# Substitutions in a minibinder against a DUF1320 domain-containing protein

The target was a DUF1320 domain-containing protein from the Bacteroidota/Chlorobiota group.

Target sequence: MYTNLNEILLEFSPEELARITGDPSGVTIDQNRVQYAIDNAKDVIDSFLRSRYPTPFDVVPSLVNFIARELAIANLYEYYNHNGFLPPTIAKRKSYAMYLLRQIQEGNLQLDNIGNFVRPTVVVNKMPENRLFNDDLLDSFVEL

Starting binder: SERDRLLEKALRLLLDVAFDMYDEGEISKEEFQSLLNKIAVLYLEAVDGGDSEKVDKFMDIAEAIEKGDPEEARKKAVELLKELLS

The predicted pose of the binder on its target:
Amino acid sequence: MYTNLNEILLEFSPEELARITGDPSGVTIDQNRVQYAIDNAKDVIDSFLRSRYPTPFDVVPSLVNFIARELAIANLYEYYNHNGFLPPTIAKRKSYAMYLLRQIQEGNLQLDNIGNFVRPTVVVNKMPENRLFNDDLLDSFVEL
Amino acid sequence: SERDRLLEKALRLLLDVAFDMYDEGEISKEEFQSLLNKIAVLYLEAVDGGDSEKVDKFMDIAEAIEKGDPEEARKKAVELLKELLS
């Protein structure tokens, strides 16, 4: 598990989380919907990083925890907000989270001691899978 | 841990300020991407307990956030980002 509800609640109003997950009165959080958003963020991270790191991580790197939380929060809005509206602030956070994830995938940013793989040769040989998904996904989130 | 959360708040502030500088036209796309990479490296060094001069400045930002002084934290963030580009 790369993040959890308690960590999200440090940054996300419980009343707003209740509203976005289906309770207009802002009282009850649908924890299954939150977990679904968290699980999907983890799946994206694992899909990006499995060519360079032993995913899923047993000990979650702090940067992976950060990325997972930013992506999970974006998922909450995209899945459950009316019209899937993603606030501009959250969109910017998603954009730099996805950029960092791509940099880890490409070997341009190494996670601690775990990141000392033979990057250039392996990345080139797996480029079609990583490049196609990365370019399409990053183009939709990183407008820079 | 409490320290890890504080370091993460400093990470987010630096990323947000770098994004603002790019949005305002103060830096190029290439400079912005370079900053994102350098910020992430500094964060990872701070988490690992590094003690370089730039990590100390990263920690000063975290301390300003902890003390509830967002204007000082942002000012220090701008100063660090300009140093990273130089």

All structures and effects on binding are a model's predictions, plausible guesses rather than measurements.

## Trial 1: Ala40Leu, Asp48Lys

In the starting binder, the first parent, Ala40 in helix 2 touched target Leu109, and Asp48 lay near the like-charged target Asp112. With both substituted, predicted association was strongly disfavored.

Leu40 met target Leu100, Lys48 found no lasting partner, and helix 2 lost packing against target Tyr96 and Tyr99. The bulkier leucine may have displaced the helix.

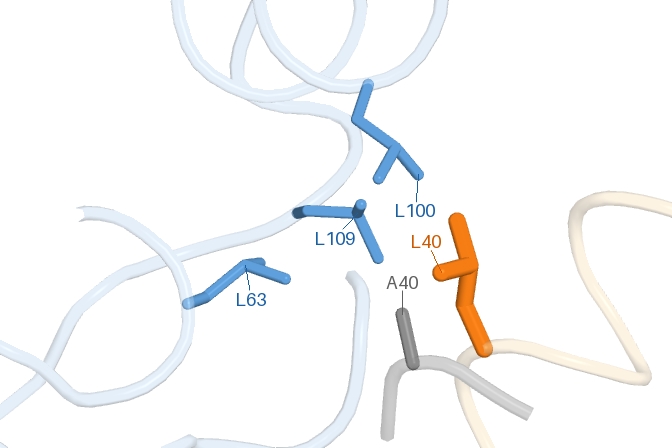
Ala40Leu with target Leu63, Leu100 and Leu109; old side chains are gray, new ones orange and target residues blue. Only one of the repeated predictions is pictured each time, with dashes for its possible hydrogen bonds; the text counts only contacts that most of the models share.

## Trial 2: Glu8Gln, Leu15Val

In helix 1, Glu8 paired with target Arg69 and touched Phe66, but sat near the acidic Glu11. Leu15 contacted target Phe66 and Tyr96. The substitutions raised predicted affinity, and this design became the parent.

Gln8 kept Phe66 and hydrogen-bonded to target Asn65, Arg69 and the Ser62 backbone, while Val15 retained only Tyr96. The neutral amide probably relieved repulsion while adding hydrogen bonds, though valine may also have contributed.

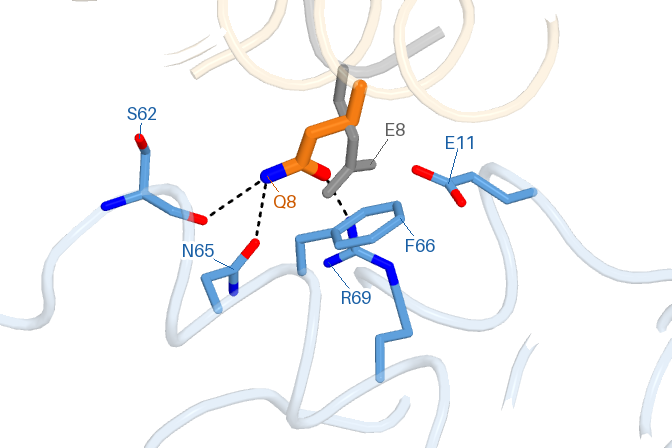
Glu8Gln with target Glu11, Ser62, Asn65, Phe66 and Arg69.

## Trial 3: Arg5Tyr, Ile39Ser, Tyr43Phe

Arg5 rested on target Leu10, Ile39 grazed Tyr96, and Tyr43 hydrogen-bonded to Ser62 and touched Leu63. Predicted binding was enhanced, and all three substitutions were carried forward.

Tyr5 spread across target Leu10, Glu11 and Arg69, hydrogen-bonding to Glu11. Ser39 stayed marginal. Phe43 lay against target Ser62 and Leu63, and binder Gln8 gained a bond to the Ser62 side chain. Tyrosine's broader footprint was a plausible, though not isolated, contributor.

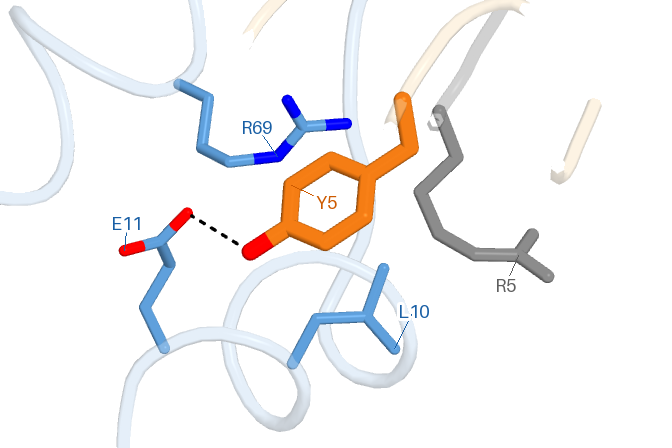
Arg5Tyr with target Leu10, Glu11 and Arg69.

## Trial 4: Arg12His, Asp23Glu

Arg12 formed salt bridges with target Glu11 and Glu70 while lying against the like-charged Arg93; Asp23 paired with target Lys92. Relative to the parent, the substitutions weakened the modelled association.

His12 touched target Phe66 and Arg93 and hydrogen-bonded to Glu70, whereas Glu23 had no stable partner. Losing the salt bridges may have mattered, as may the loss of binder Gln8's bonds to target Ser62.

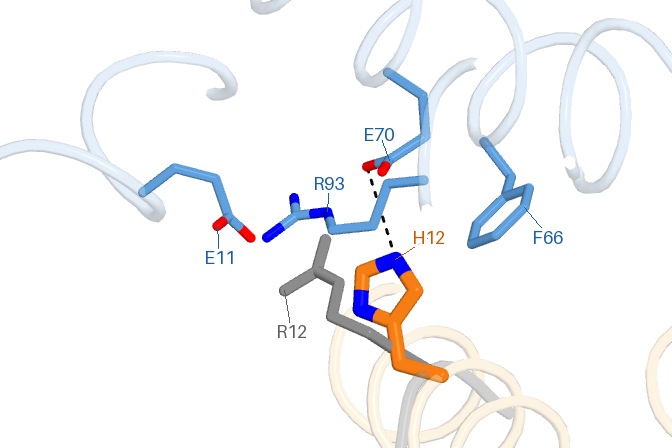
Arg12His with target Glu11, Phe66, Glu70 and Arg93.

## Trial 5: Phe32Leu, Ala40Trp

Phe32 made no persistent target contact, and Ala40 touched target Leu109. This pair was predicted to weaken binding.

Leu32 brushed target Leu138. Trp40 reached target Tyr96, Tyr99, Leu100 and Leu109, but binder Gln33, Leu36 and Asn37 each lost an interaction with Tyr99. The indole seemed to gain its contacts at its neighbors' expense.

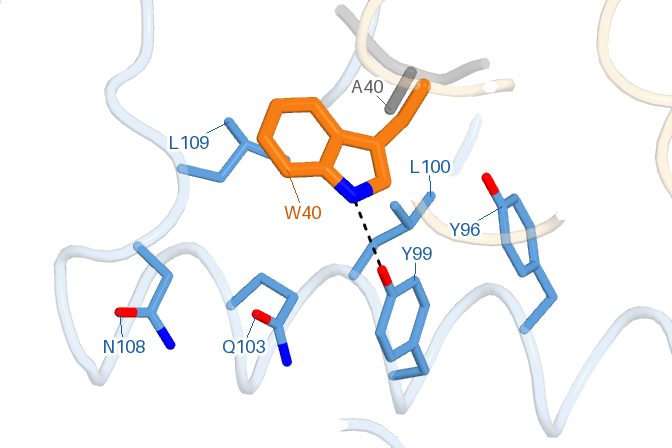
Ala40Trp with target Tyr96, Tyr99, Leu100, Gln103, Asn108 and Leu109.

## Trial 6: Gln8Lys, Phe43Ile

Gln8 hydrogen-bonded to target Ser62, Asn65 and Arg69, and Phe43 covered Ser62 and Leu63. The predicted outcome against the parent was a large loss.

The binder adopted a different pose, with neither new residue holding the target. Lysine may have been repelled by target Arg69, and isoleucine may have lacked the ring's reach.

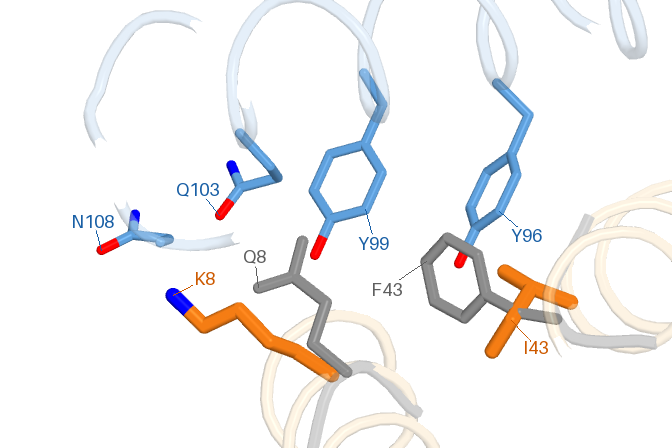
Gln8Lys and Phe43Ile, with the old binder laid onto the new pose, and target Tyr96, Tyr99, Gln103 and Asn108.

## Trial 7: Phe32Leu, Leu44Phe

Phe32 had no regular partner, while Leu44 sat against target Leu63. For the doubly substituted binder, predicted association was strongly disfavored.

Leu32 skimmed target Val142, and Phe44 touched Leu63, Leu109 and Leu111. Binder Gln33 lost its backbone hydrogen bond to target Tyr99, but the contacts did not explain so large a drop.

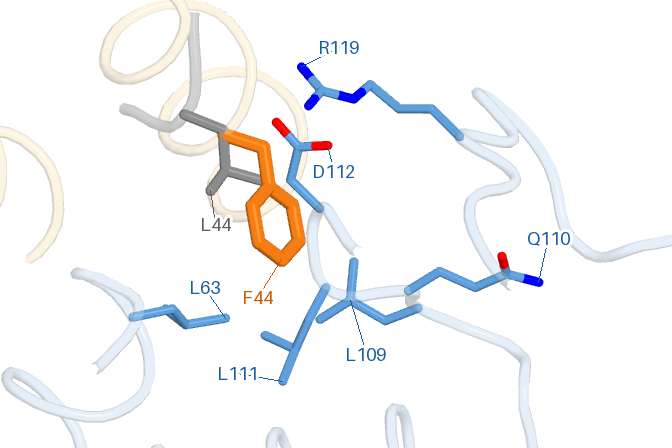
Leu44Phe with target Leu63, Leu109, Gln110, Leu111, Asp112 and Arg119.

## Trial 8: Arg12Trp, Val15Phe

Arg12 bridged target Glu11 and Glu70, and Val15 touched Tyr96. Together the substitutions sharply lowered predicted affinity.

Trp12 contacted target Phe66, Glu70, Arg93 and Tyr96; Phe15 contacted Tyr96 and Leu100. Binder Leu11 and Leu36 lost interactions with Tyr96, and Asp23 lost its salt bridge. Large rings a helical turn apart probably crowded this surface.

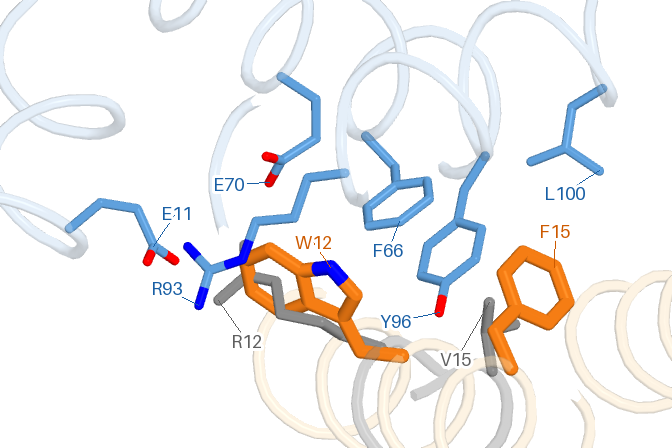
Arg12Trp and Val15Phe with target Glu11, Phe66, Glu70, Arg93, Tyr96 and Leu100.

## Trial 9: Gln8Ile, Arg12Met

Gln8 and Arg12 supplied polar contacts to target Ser62, Asn65, Arg69, Glu11 and Glu70. Modelled binding was greatly diminished by replacing both.

Ile8 and Met12 touched target Phe66, and Met12 also Arg93, but their side chains could not reproduce the polar network. Binder Tyr5 also lost its hydrogen bond to target Glu11. Hydrophobic packing apparently could not compensate.

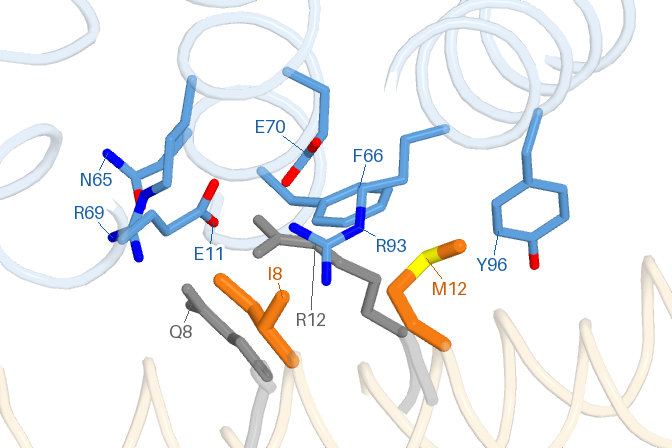
Gln8Ile and Arg12Met with target Glu11, Asn65, Phe66, Arg69, Glu70, Arg93 and Tyr96.

## Trial 10: Gln8Trp, Gln33Tyr

Gln8 bonded to target Ser62, Asn65 and Arg69, while Gln33 leaned on Tyr99 and made a backbone hydrogen bond with it. The pair weakened the predicted association.

Trp8 lay against target Glu7, Leu10, Phe66 and Arg69 without hydrogen bonding. Tyr33 kept Tyr99 and added target Phe133. Again, extra surface seemed a poor exchange for the amide at position 8.

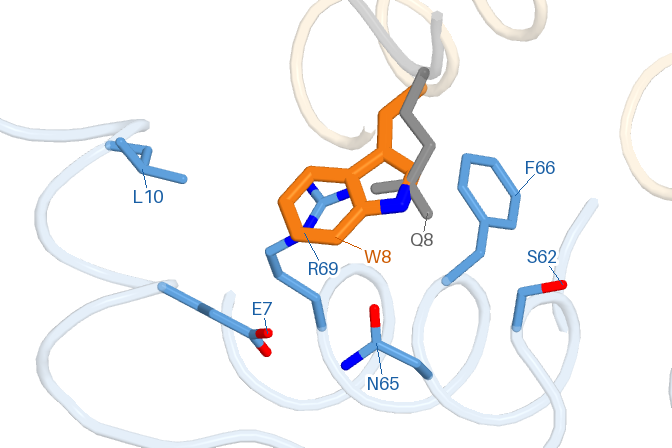
Gln8Trp with target Glu7, Leu10, Ser62, Asn65, Phe66 and Arg69.

## Trial 11: Tyr5Ile, Phe43Tyr

Tyr5 spanned target Leu10, Glu11 and Arg69, and Phe43 touched Ser62 and Leu63. These substitutions were predicted to weaken binding.

Ile5 retained only Leu10. Tyr43 hydrogen-bonded to target Ser62, while binder Gln8 lost its bond to that side chain. The smaller footprint at position 5 was a likely cost, and competition for the serine a possible one.

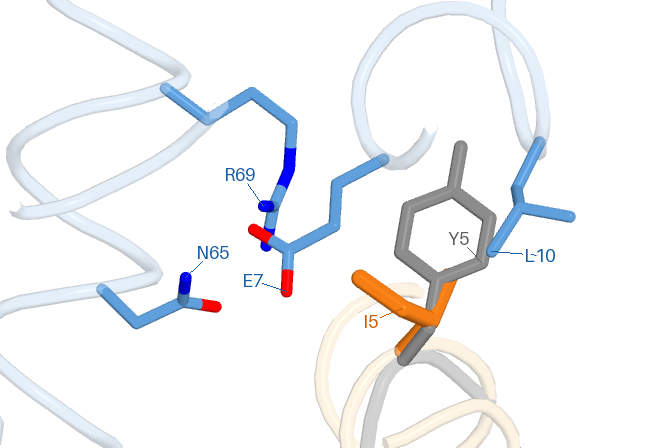
Tyr5Ile, with the old binder laid onto the new pose, and target Glu7, Leu10, Asn65 and Arg69.

## Trial 12: Lys29Leu, Gln33Glu

Lys29 had no consistent target contact, and Gln33 engaged target Tyr99. The predicted outcome was roughly a wash, so the parent was kept.

Leu29 remained unengaged. Glu33 lost the packing but kept the backbone hydrogen bond to Tyr99, suggesting that the side chain here mattered little.

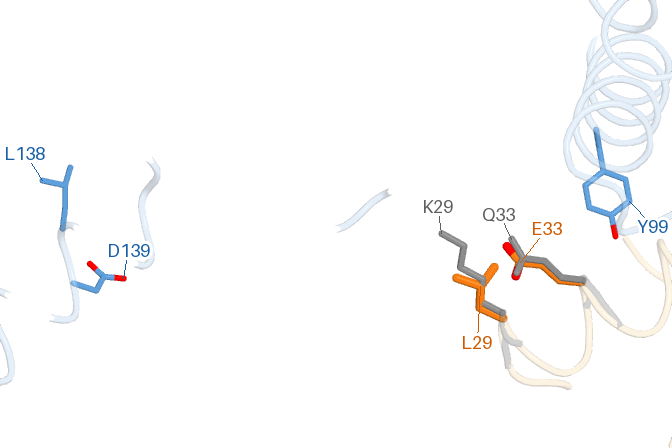
Gln33Glu and Lys29Leu with target Tyr99, Leu138 and Asp139.

## Trial 13: Arg12Leu, Phe43Tyr, Leu44Met

Arg12 paired with target Glu11 and Glu70, Phe43 touched Ser62 and Leu63, and Leu44 touched Leu63. Predicted association of the variant was on par with the parent, which was retained.

Leu12 contacted target Phe66, Glu70 and Arg93. Tyr43 added Phe66 and a bond to the Ser62 backbone, and Met44 added Asn113. Arg12's salt bridges were thus dispensable here, as were Asp23's and the Gln8 bonds to Ser62. New packing and relief from target Arg93's charge may have compensated.

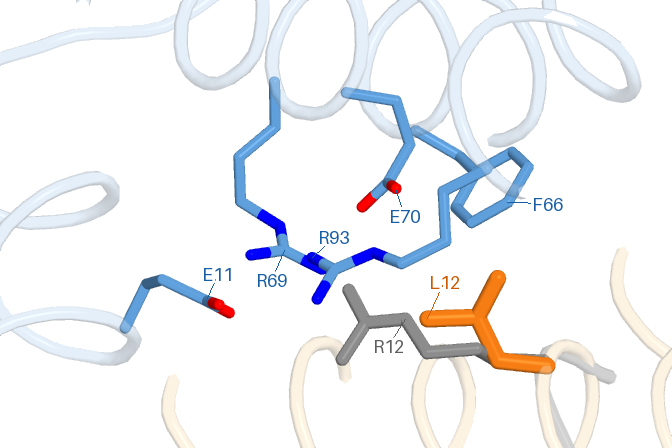
Arg12Leu with target Glu11, Phe66, Arg69, Glu70 and Arg93.

## Trial 14: Leu11Ala, Asp23Arg

Binder Leu11 packed against target Phe66 and Tyr96, and Asp23 paired with Lys92. The substitutions lowered predicted affinity substantially.

Ala11 lost both aromatic partners, and Arg23 only grazed target Leu144. A gap in the hydrophobic center was the likely cost, possibly compounded by positive charge near Lys92.

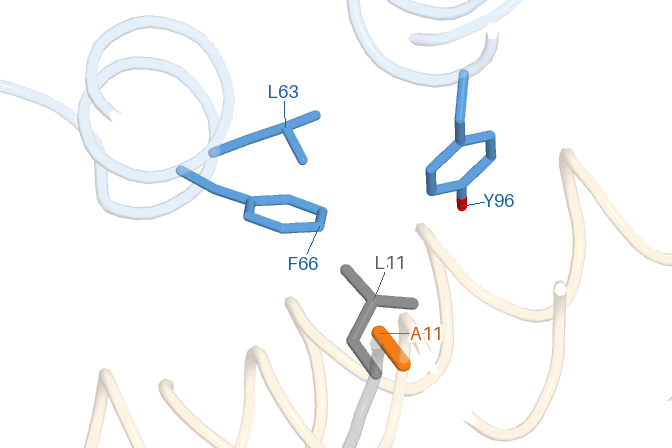
Leu11Ala with target Leu63, Phe66 and Tyr96.

## Trial 15: Lys29Glu, Asn37Leu, Phe58Ile

Asn37 hydrogen-bonded to target Tyr99 and touched Gln103; neither Lys29 nor Phe58, in helix 3, engaged the target steadily. Predicted binding was essentially unaffected, and the parent stayed.

Leu37 contacted target Gln103 and Leu109, perhaps trading the hydrogen bond for comparable packing. Glu29 and Ile58 remained unengaged.

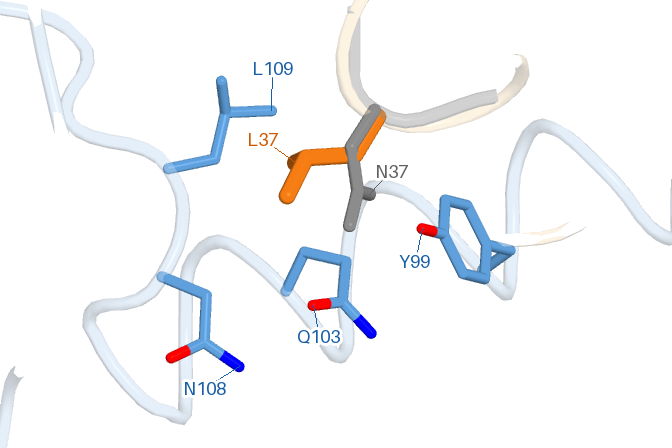
Asn37Leu, with the old binder laid onto the new pose, and target Tyr99, Gln103, Asn108 and Leu109.

## Trial 16: Asp4Glu, Leu11Phe, Gln33Lys

Asp4 hydrogen-bonded to target Ser62, Leu11 touched Phe66 and Tyr96, and Gln33 engaged Tyr99. The substitutions did not appreciably alter the predicted association and were not kept.

Glu4 preserved the hydrogen bond, Phe11 added target Leu63 and Leu100, and Lys33 only brushed Tyr99 and Leu138. Position 11 apparently had room for a ring, without net benefit in this combination.

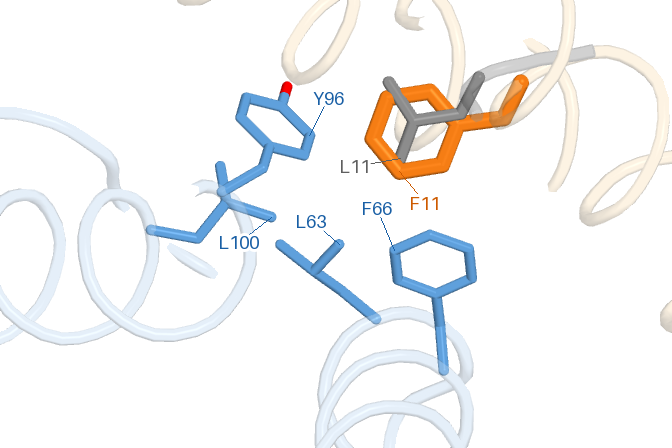
Leu11Phe with target Leu63, Phe66, Tyr96 and Leu100.

## The final design and what the target wants

The best design came from trial 3 and carried Arg5Tyr, Glu8Gln, Leu15Val, Ile39Ser and Tyr43Phe. It was predicted to bind far better than the start, with a confidently modelled interface.

Final binder: SERDYLLQKALRLLVDVAFDMYDEGEISKEEFQSLLNKSAVLFLEAVDGGDSEKVDKFMDIAEAIEKGDPEEARKKAVELLKELLS

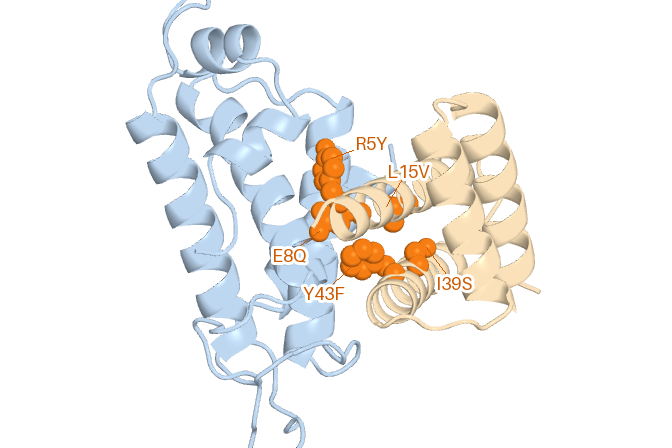
The final complex, target pale blue and binder pale orange, with side chains differing from the start as orange spheres.

Although substitutions were never tested singly, the predictions favored a polar network beside a snug hydrophobic center. On helix 1, that meant tyrosine at 5 against target Leu10, Glu11 and Arg69, and glutamine at 8 bonding to Ser62, Asn65 and Arg69. Position 11 suited leucine or phenylalanine against target Phe66 and Tyr96, with compact valine at 15. Position 12 accepted arginine or, in one combination, leucine, and Asp23 complemented target Lys92.

On helix 2, the predictions favored keeping Leu36 against target Tyr96 and Tyr99, alanine at 40, an aromatic ring at 43 and a flexible hydrophobic residue at 44 beside target Leu63. Positions 29, 33 and 37 were more permissive. They disfavored combinations that replaced Gln8, truncated Leu11, enlarged Ala40, or added rings at 12 and 15 or at 44, even when these made new contacts.